This is a nanobody, a small single-domain antibody fragment, and the protein it was meant to recognize: a polymerase beta nucleotidyltransferase domain-containing protein from a Nitrososphaeria archaeon.

Target sequence: MIEESRRKTKILSVHEKREIIKLLKEAFNNIDEVSLAIIHGGFIECRVFRDIDIALYLSCVPLREDVLEEVREALEKKLDIAIDIQILNYAPPRFIVKALKNGLIIVEKVPGFRGILFIHALEELNRLKRPRNIKLI
Starting binder sequence: QVQLVETGGGLVQPGGSLRLSCTASGFSISNYLMTWYRQAPGKQRELVAVISSSGSYKNYTDSVRGRFTISRDNTKNMVYLQMNSLKPEDTAVYYCNVLGRSSWGQGTQVTVSS

Backbone model:
């Protein structure tokens, strides 16, 4: 049976996770296009995990995800752990709320950014749960 | 070229009003959350107001809530900040930006002085 080594189940010490978090923070903080970075999922929430989930908000206008691929590959090589990247700019509101609520924010380049996104995503969730008002003309 | 140009600042007495304008060029603001920030001398830049892409959601820092109103006109590619009941502590350079963008324009100076 062939198993992909970067997605192999892992258990790391608190110290090993802390060193990985430090590397991730340095890597994403140095990317000008990244304004918010959140580690979420099993790496943060569980002792046993298979990959590192990173949610990013991009500051570039227009949006450019292509700048991330070289960094992702370099981190995967260095860590021997799969890095899964999600882009918050078009993520569903439920995903944004969960990532902000349960995740670890490692980069926040604009003061107040997390609060703005969280409240906006909550308002979008409330709209999706309630019928739209239909205005008669 | 992506550009955001702030105008409408000036000198005003306490209790006065100003309307700031932000003109965007090189892109359409229609799909972006837009913000106003301000920076007083010797202080960090702070969020003042945010407006969603449609304009249906607006929020403000506590110190300006009830006095300032953010608005947008997507057809003109413009964002506004109506500032009423101005106080000396509102003295700052005001900046318009896309939420999360770290590149800033020159801003517009607002000075509230008796």

Residues are numbered sequentially along each chain as shown, so the nanobody positions do not follow a standard antibody scheme.

At the outset, the modelled nanobody sat across two kinds of surface. One was a helical face of the target, where the binder's L33, L47, V50, Y57 and L99 lay against a mostly greasy patch that included target F113, I116, I119 and H120, with target E123 at its edge. The other was a loop around target V61, which met the binder's V2, F27, Y32 and V98. Two hydrogen bonds completed the picture: S56 to target R127, and the backbone of G100 to target S35, which lies in a strand.

Every structure and every change in binding described here was computed by a model, and none was measured in an experiment. At each step, substitutions were made in the best design so far, called the baseline, and the result was compared with it.

The first step paired F27L, in CDR1, with G100M, in CDR3. All told, the F27L and G100M variant was predicted to bind the target more weakly, so the baseline stayed as it was. In the baseline, F27 lay against target V61 and the backbone of G100 hydrogen-bonded target S35. The variant gave no reliable pose in which to trace either contact. Leucine is still greasy but lacks phenylalanine's aromatic ring, and methionine puts a side chain where glycine had none; either change may have hurt, and the pair does not say which.

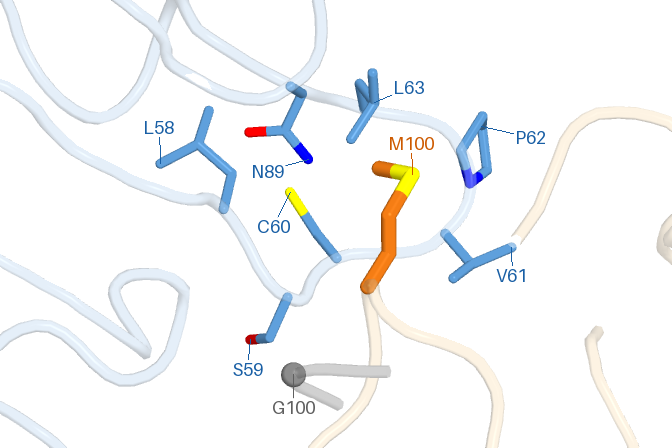
G100M in the binder, shown with the old side chain in gray, the new one in orange and target residues including S59, C60, V61 and N89 in blue. Dashes in these pictures mark polar contacts in a single prediction; the text follows the consensus of the predictions, so the two can differ.

The second step joined Y57S, in CDR2, to R101P, in CDR3. In the Y57S and R101P variant, recognition of the target was predicted to be intact, about level with the baseline, which was kept. Y57 had packed on target I119, H120 and E123, whereas S57 only grazed I116 and I119. R101 had made slight contact with target S59 and V61, and P101 kept just a trace of the latter. The binder also shifted, and F27, Y32 and V98 all came away from V61. The listed contacts shrank without a matching predicted loss, so they do not explain the result.

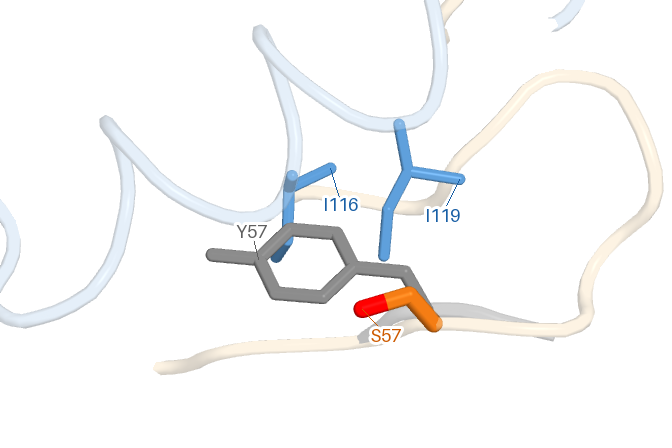
Y57S in the binder, beside target residues I116 and I119.

Next came S56I, in CDR2, together with G100V. With S56I and G100V installed, the binder was expected to prove an inferior one, and the baseline was retained. S56 had hydrogen-bonded target R127, and G100 had made its backbone bond to S35; the model could not place either replacement with confidence. Isoleucine's side chain cannot hydrogen-bond, which may have cost the link to R127, though the valine at 100 was an equally open suspect.

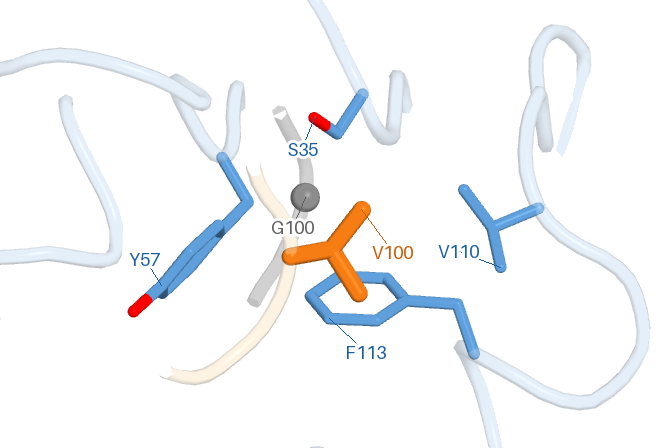
G100V in the binder, near target residues S35, Y57, V110 and F113.

The fourth step changed two neighbors in CDR1, Y32G and L33R. The variant carrying Y32G and L33R probably bound less strongly, by the model's reckoning, and was set aside. Before the change, Y32 packed on target V61 and L33 on target H120. Afterwards the pose was too uncertain to read. A likely contributor was the positive charge of arginine, placed where a greasy leucine had been, but the two changes were never separated.

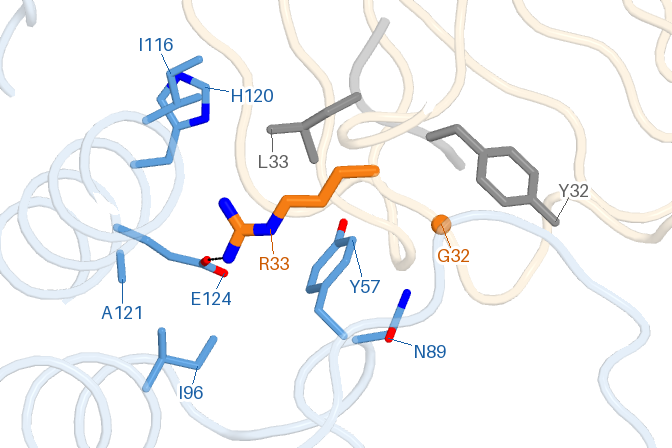
L33R and Y32G in the binder, with target residues including Y57, N89, I116 and H120.

L33F was then tried alongside L99R, which lies in CDR3. Probably, L33F and L99R left the binder binding the target less tightly, according to the prediction, and the baseline did not change. L33 had rested on target H120, while L99 had packed on F113 and I116, two hydrophobic residues of the helical face. Neither new side chain could be located dependably. Arginine's charge would be expected to sit badly against such a greasy patch, though the phenylalanine may have played its part.

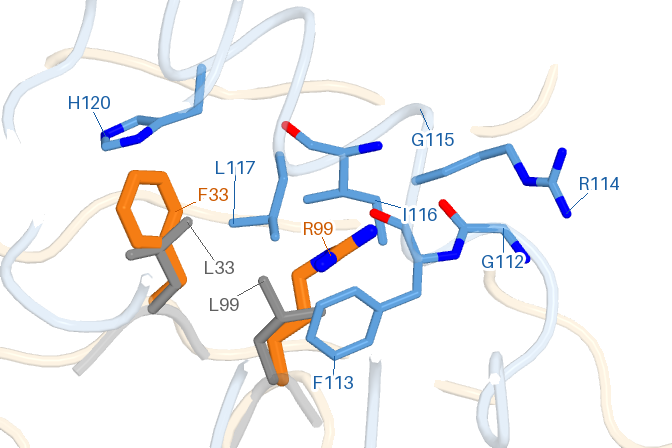
L99R and L33F in the binder, with target residues including F113, I116, L117 and H120.

The sixth step put F27T with S102Q, near the end of CDR3. All told, the F27T and S102Q variant was predicted to bind the target more weakly, leaving the baseline in place. F27 had been packed on target V61, and S102 had only brushed S59. The variant's contacts could not be trusted. Threonine is smaller and more polar than phenylalanine and has no ring, so a weaker hold on V61 is a reasonable inference; the glutamine's share is unknown.

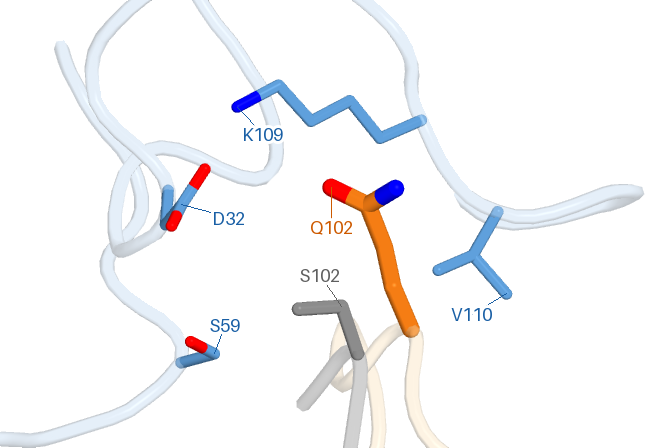
S102Q in the binder, near target residues D32, S59, K109 and V110.

N59D, in CDR2, was then combined with G100S. In the N59D and G100S variant, recognition of the target was predicted to be poorer, and the earlier design stood. N59 had no lasting contact with the target, while G100 held S35 through its backbone. No dependable pose emerged for the variant. Serine is small, but it still adds a side chain that glycine lacks, which may have disturbed the loop; the new negative charge at 59 could also have mattered.

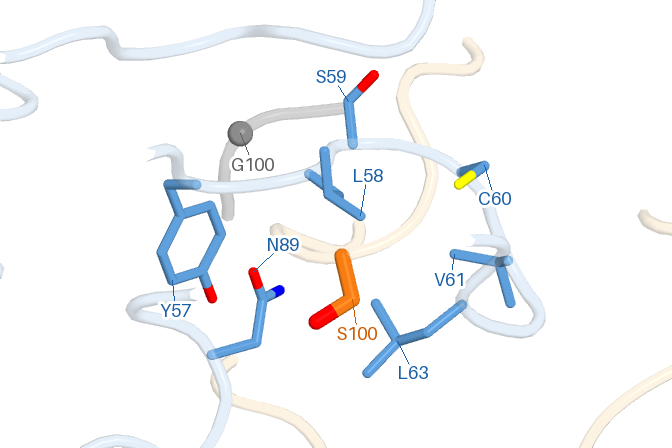
G100S in the binder, near target residues including Y57, S59, V61 and N89.

The eighth step set Y57N beside G100R. With Y57N and G100R installed, the binder was expected to prove an inferior one, so the baseline carried on unchanged. Y57 had covered target I119, H120 and E123, and G100 had supplied its backbone bond to S35. The model offered no clear arrangement for their replacements. A large, charged arginine in place of glycine is a plausible source of trouble, but the loss of the tyrosine was not tested separately here.

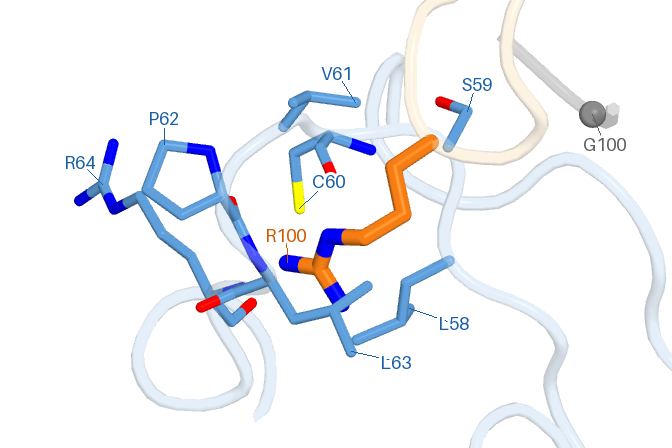
G100R in the binder, near target residues including S59, C60, V61 and R64.

Y57S then returned, this time with L99V. The variant with Y57S and L99V probably bound less strongly, the model indicated, and it was not adopted. The tyrosine's packing on I119, H120 and E123 was at stake, as was L99's on F113 and I116, but the modelled pose was too unsure to show what became of them. Y57S had come out about level when paired with R101P, which casts some suspicion on L99V without proving it. The contacts do not settle the matter.

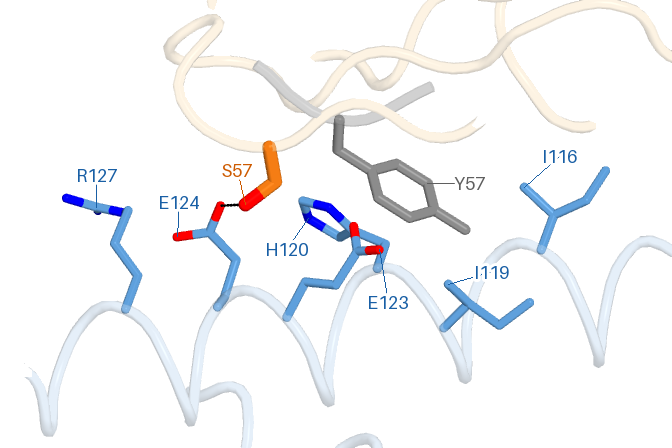
Y57S in the binder, near target residues including I119, H120, E123 and R127.

The tenth step made two changes in CDR1, S28T and N31I. Probably, S28T and N31I left the binder binding the target more tightly, on the model's estimate, and the variant became the new baseline. Position 28 had no steady contact before or after. N31 had none either, but I31 packed on target Y90. The pose moved as well: L33 gained packing on target Y57, while G100's backbone bond to S35 was lost. Isoleucine is greasier than asparagine, which may suit it to the aromatic face of Y90, though the threonine cannot be ruled out as a contributor.

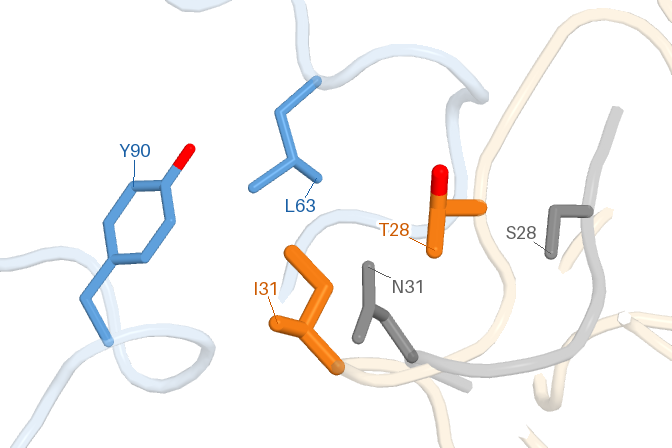
N31I and S28T in the binder, near target residues L63 and Y90.

From that baseline, L99G was joined with S102N in CDR3. All told, the L99G and S102N variant was predicted to bind the target far more strongly, and it was carried forward. L99 gave up its packing on F113 and I116, but the backbone of G99 hydrogen-bonded S35, and N102 packed on target K109. As the pose shifted, V2, F27 and Y32 lost their packing on V61; Y32 instead packed on S59 and C60, and its side chain hydrogen-bonded the backbone of V61. Removing the bulk at 99 may have let the loop settle closer, but the gain belongs to the pair.

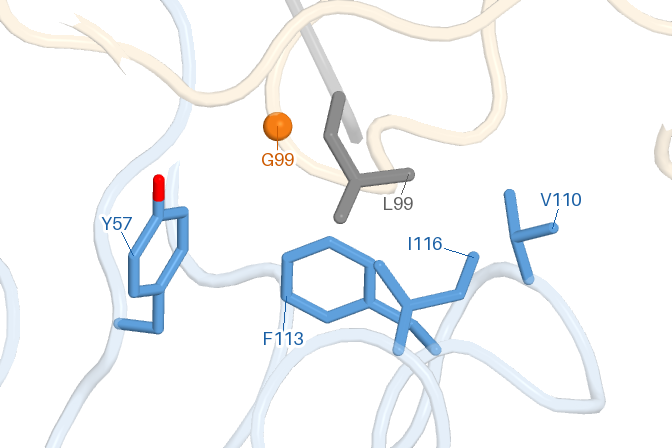
L99G in the binder, near target residues Y57, V110, F113 and I116.

The twelfth step brought together G26W, in CDR1, and G100L. In the G26W and G100L variant, recognition of the target was predicted to be much poorer, and the baseline was left alone. G26 had no steady contact, while G100's backbone was bonded to S35. The variant could not be posed with any assurance. Both substitutions replaced a glycine with something much bulkier, so crowding is a fair inference, at one site or both.

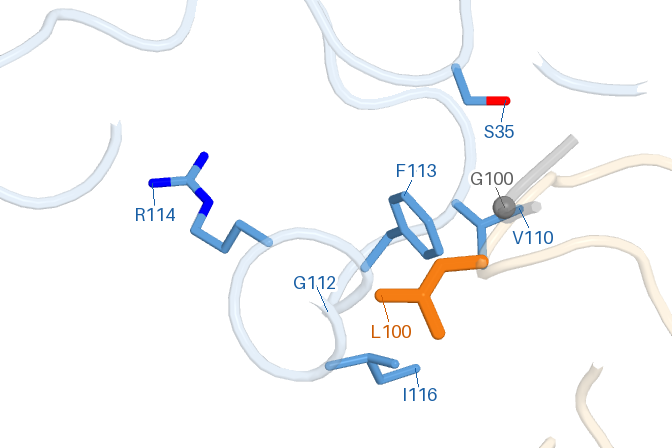
G100L in the binder, near target residues including S35, V110, F113 and I116.

Y32S followed, together with S54D in CDR2. With Y32S and S54D installed, the binder was expected to prove a far superior one, and this variant became the baseline. Y32 had packed on target L58, S59 and C60 and reached the backbone of V61. S32 packed on Y57 and S59, and its side chain hydrogen-bonded the backbone of S59. Its neighbor I31 gained packing on C60 and V61, plus a bond from its own backbone to N89. The smaller serine may have made room for I31 to settle. Position 54 touched nothing steadily before or after, so the contacts do not reveal what the aspartate did.

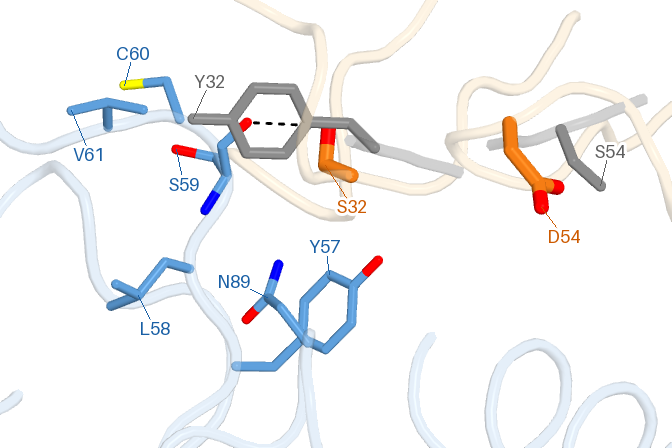
Y32S and S54D in the binder, near target residues including Y57, S59, C60 and N89.

Two CDR1 changes came next, F27L and S32L. The variant bearing F27L and S32L probably bound less strongly, in the model's view, and was dropped. F27 had by now been packing on C60, but L27 only skimmed S59. L32 kept some packing on S59 but lost the side-chain hydrogen bond, which leucine cannot make. I31 lost its packing on C60 and its bond to N89, although G100's backbone regained S35. The larger leucine may have pushed I31 out of place, with the loss of the ring at 27 as another candidate.

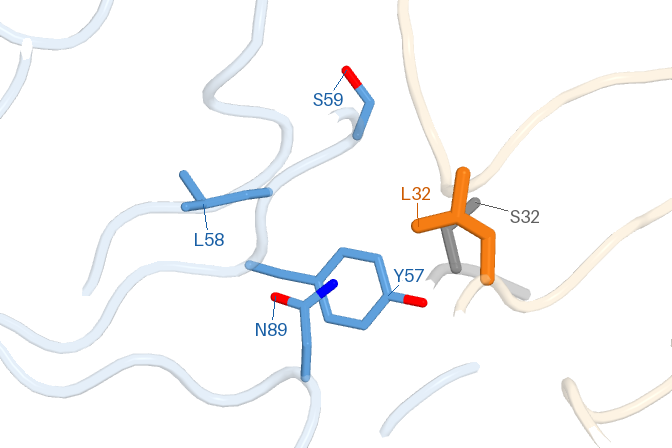
S32L in the binder, near target residues Y57, L58, S59 and N89.

The fifteenth step coupled I31N with Y57T. Probably, I31N and Y57T left the binder binding the target less tightly, the prediction ran, so the baseline held. N31 kept V61, Y90 and the backbone bond to N89 but lost C60. T57 still packed on H120 and E123 and even added a hydrogen bond to target E124, while N59 gained one to E123 and S32 one to the backbone of L58. Against that, S32 lost its packing on Y57 and S59, and L33 came away from L117. Polar asparagine may simply have suited this pocket less well than isoleucine, but the threonine was not cleared.

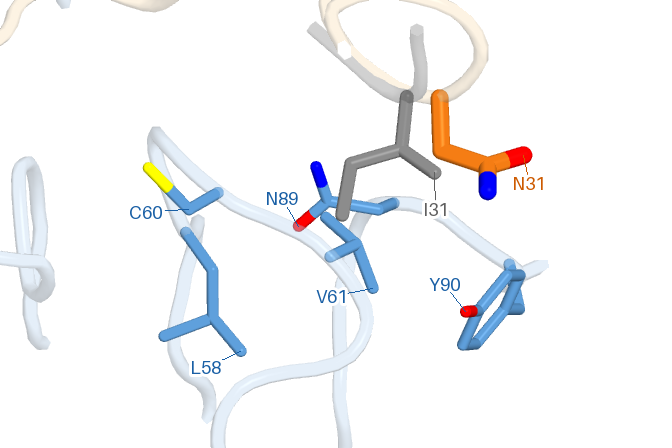
I31N in the binder, near target residues including C60, V61, N89 and Y90.

G26L was then paired with G99E. All told, the G26L and G99E variant was predicted to bind the target far more weakly, and the baseline was kept. G26 had only a fleeting touch with target L63, while the backbone of G99 bonded S35. Neither contact could be followed in the variant's uncertain pose. Glutamate brought both size and negative charge to a position that had neither, which may have been costly; leucine at 26 added bulk of its own.

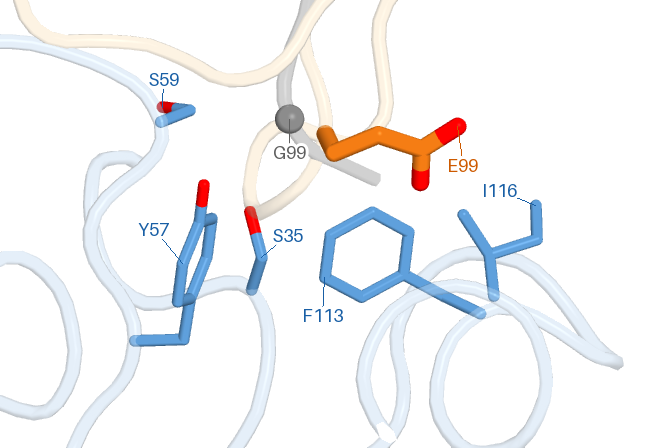
G99E in the binder, near target residues S35, Y57, S59, F113 and I116.

I31Y was tried with R101L. In the I31Y and R101L variant, recognition of the target was predicted to be much poorer, and nothing was carried over. Y31 kept V61 but lost C60, Y90 and the bond to N89. R101 had packed on target D32 and S59, hydrogen-bonded S59, and bonded S35 through its backbone; L101 kept only the packing on S59. S32 lost its packing on Y57 and S59, and L33 exchanged F113 for I116. G100's backbone bond to S35 did not make up for this in the prediction. Leucine has no positive charge to set near acidic D32, a probable part of the loss, alongside the poorer contacts at 31.

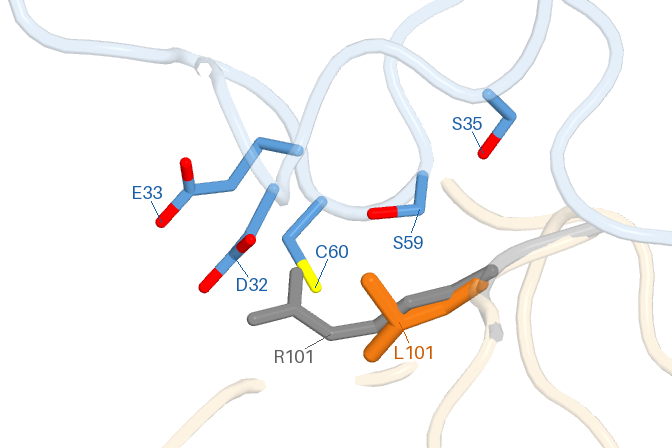
R101L in the binder, near target residues including D32, S35, S59 and C60.

The eighteenth step changed adjacent CDR3 residues, G100Y and R101H. With G100Y and R101H installed, the binder was expected to prove a far inferior one, and the baseline stood. Y100 in fact gained contacts: it packed on D32, E33, S59 and K109, and its side chain hydrogen-bonded the backbone of D32. However, the backbone-to-backbone bond between G100 and V110 was gone, and H101 merely brushed V110, giving up everything R101 had held. S32 lost its packing on Y57 and its bond to S59, and T35 lost I116. Histidine usually carries little positive charge at neutral pH, so a weaker pull toward D32 is one likely reason.

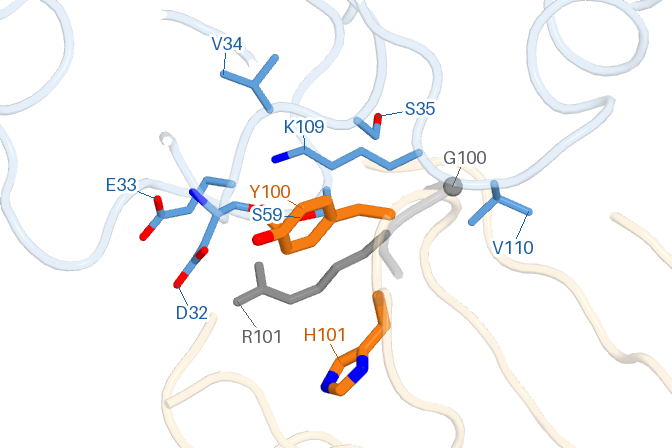
G100Y and R101H in the binder, near target residues including D32, S35, S59 and V110.

The best design overall was therefore the baseline set by Y32S and S54D, which also carried S28T, N31I, L99G and S102N. It was predicted to bind far more strongly than the starting nanobody.

Final binder sequence: QVQLVETGGGLVQPGGSLRLSCTASGFTISISLMTWYRQAPGKQRELVAVISSDGSYKNYTDSVRGRFTISRDNTKNMVYLQMNSLKPEDTAVYYCNVGGRNSWGQGTQVTVSS

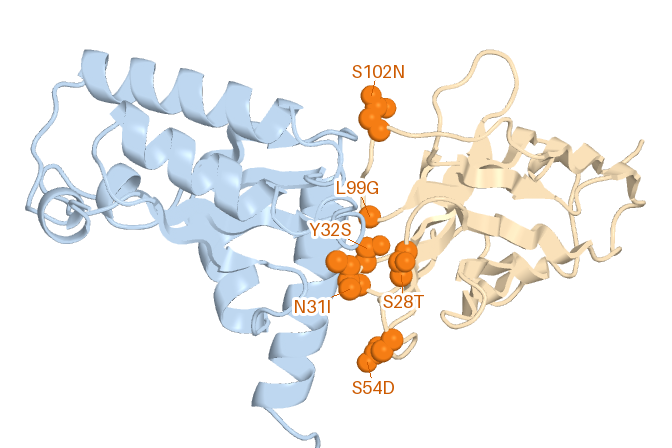
The whole final complex, with the target in pale blue, the binder in pale orange and the side chains that differ from the start as orange spheres.

Taken together, the predictions favor a binder that presents a greasy, compact CDR1 to this target. Position 31 is best filled by isoleucine, which meets C60, V61 and Y90; asparagine and tyrosine there both accompanied losses. Beside it, a small serine at 32 fared better than tyrosine or leucine, and phenylalanine at 27 is worth keeping, since leucine and threonine always came with weaker predictions. L33 faces the helical surface, where a charge looks unwelcome. T35, L47 and V50 also lie against I116, but they were never varied.

In CDR3, the predictions favor flexibility and backbone contact. Glycine at 99 came with a large gain and glycine at 100 was never improved upon: small, greasy, aromatic and charged replacements at 100 all appeared in weaker variants, though always with a partner. Arginine at 101 matters most once it sits against D32 and S59; in the earlier pose, where it did little, proline was tolerated. Asparagine at 102, against K109, was part of a strong pair.

Position 57 remains less certain. Its tyrosine covers H120 and E123, yet serine there once came out level. The effects of S28T and S54D are also unresolved, because neither residue touched the target steadily. What the predictions advise against is bulk at the glycines, charge against the helical patch, and the loss of arginine's positive charge near D32.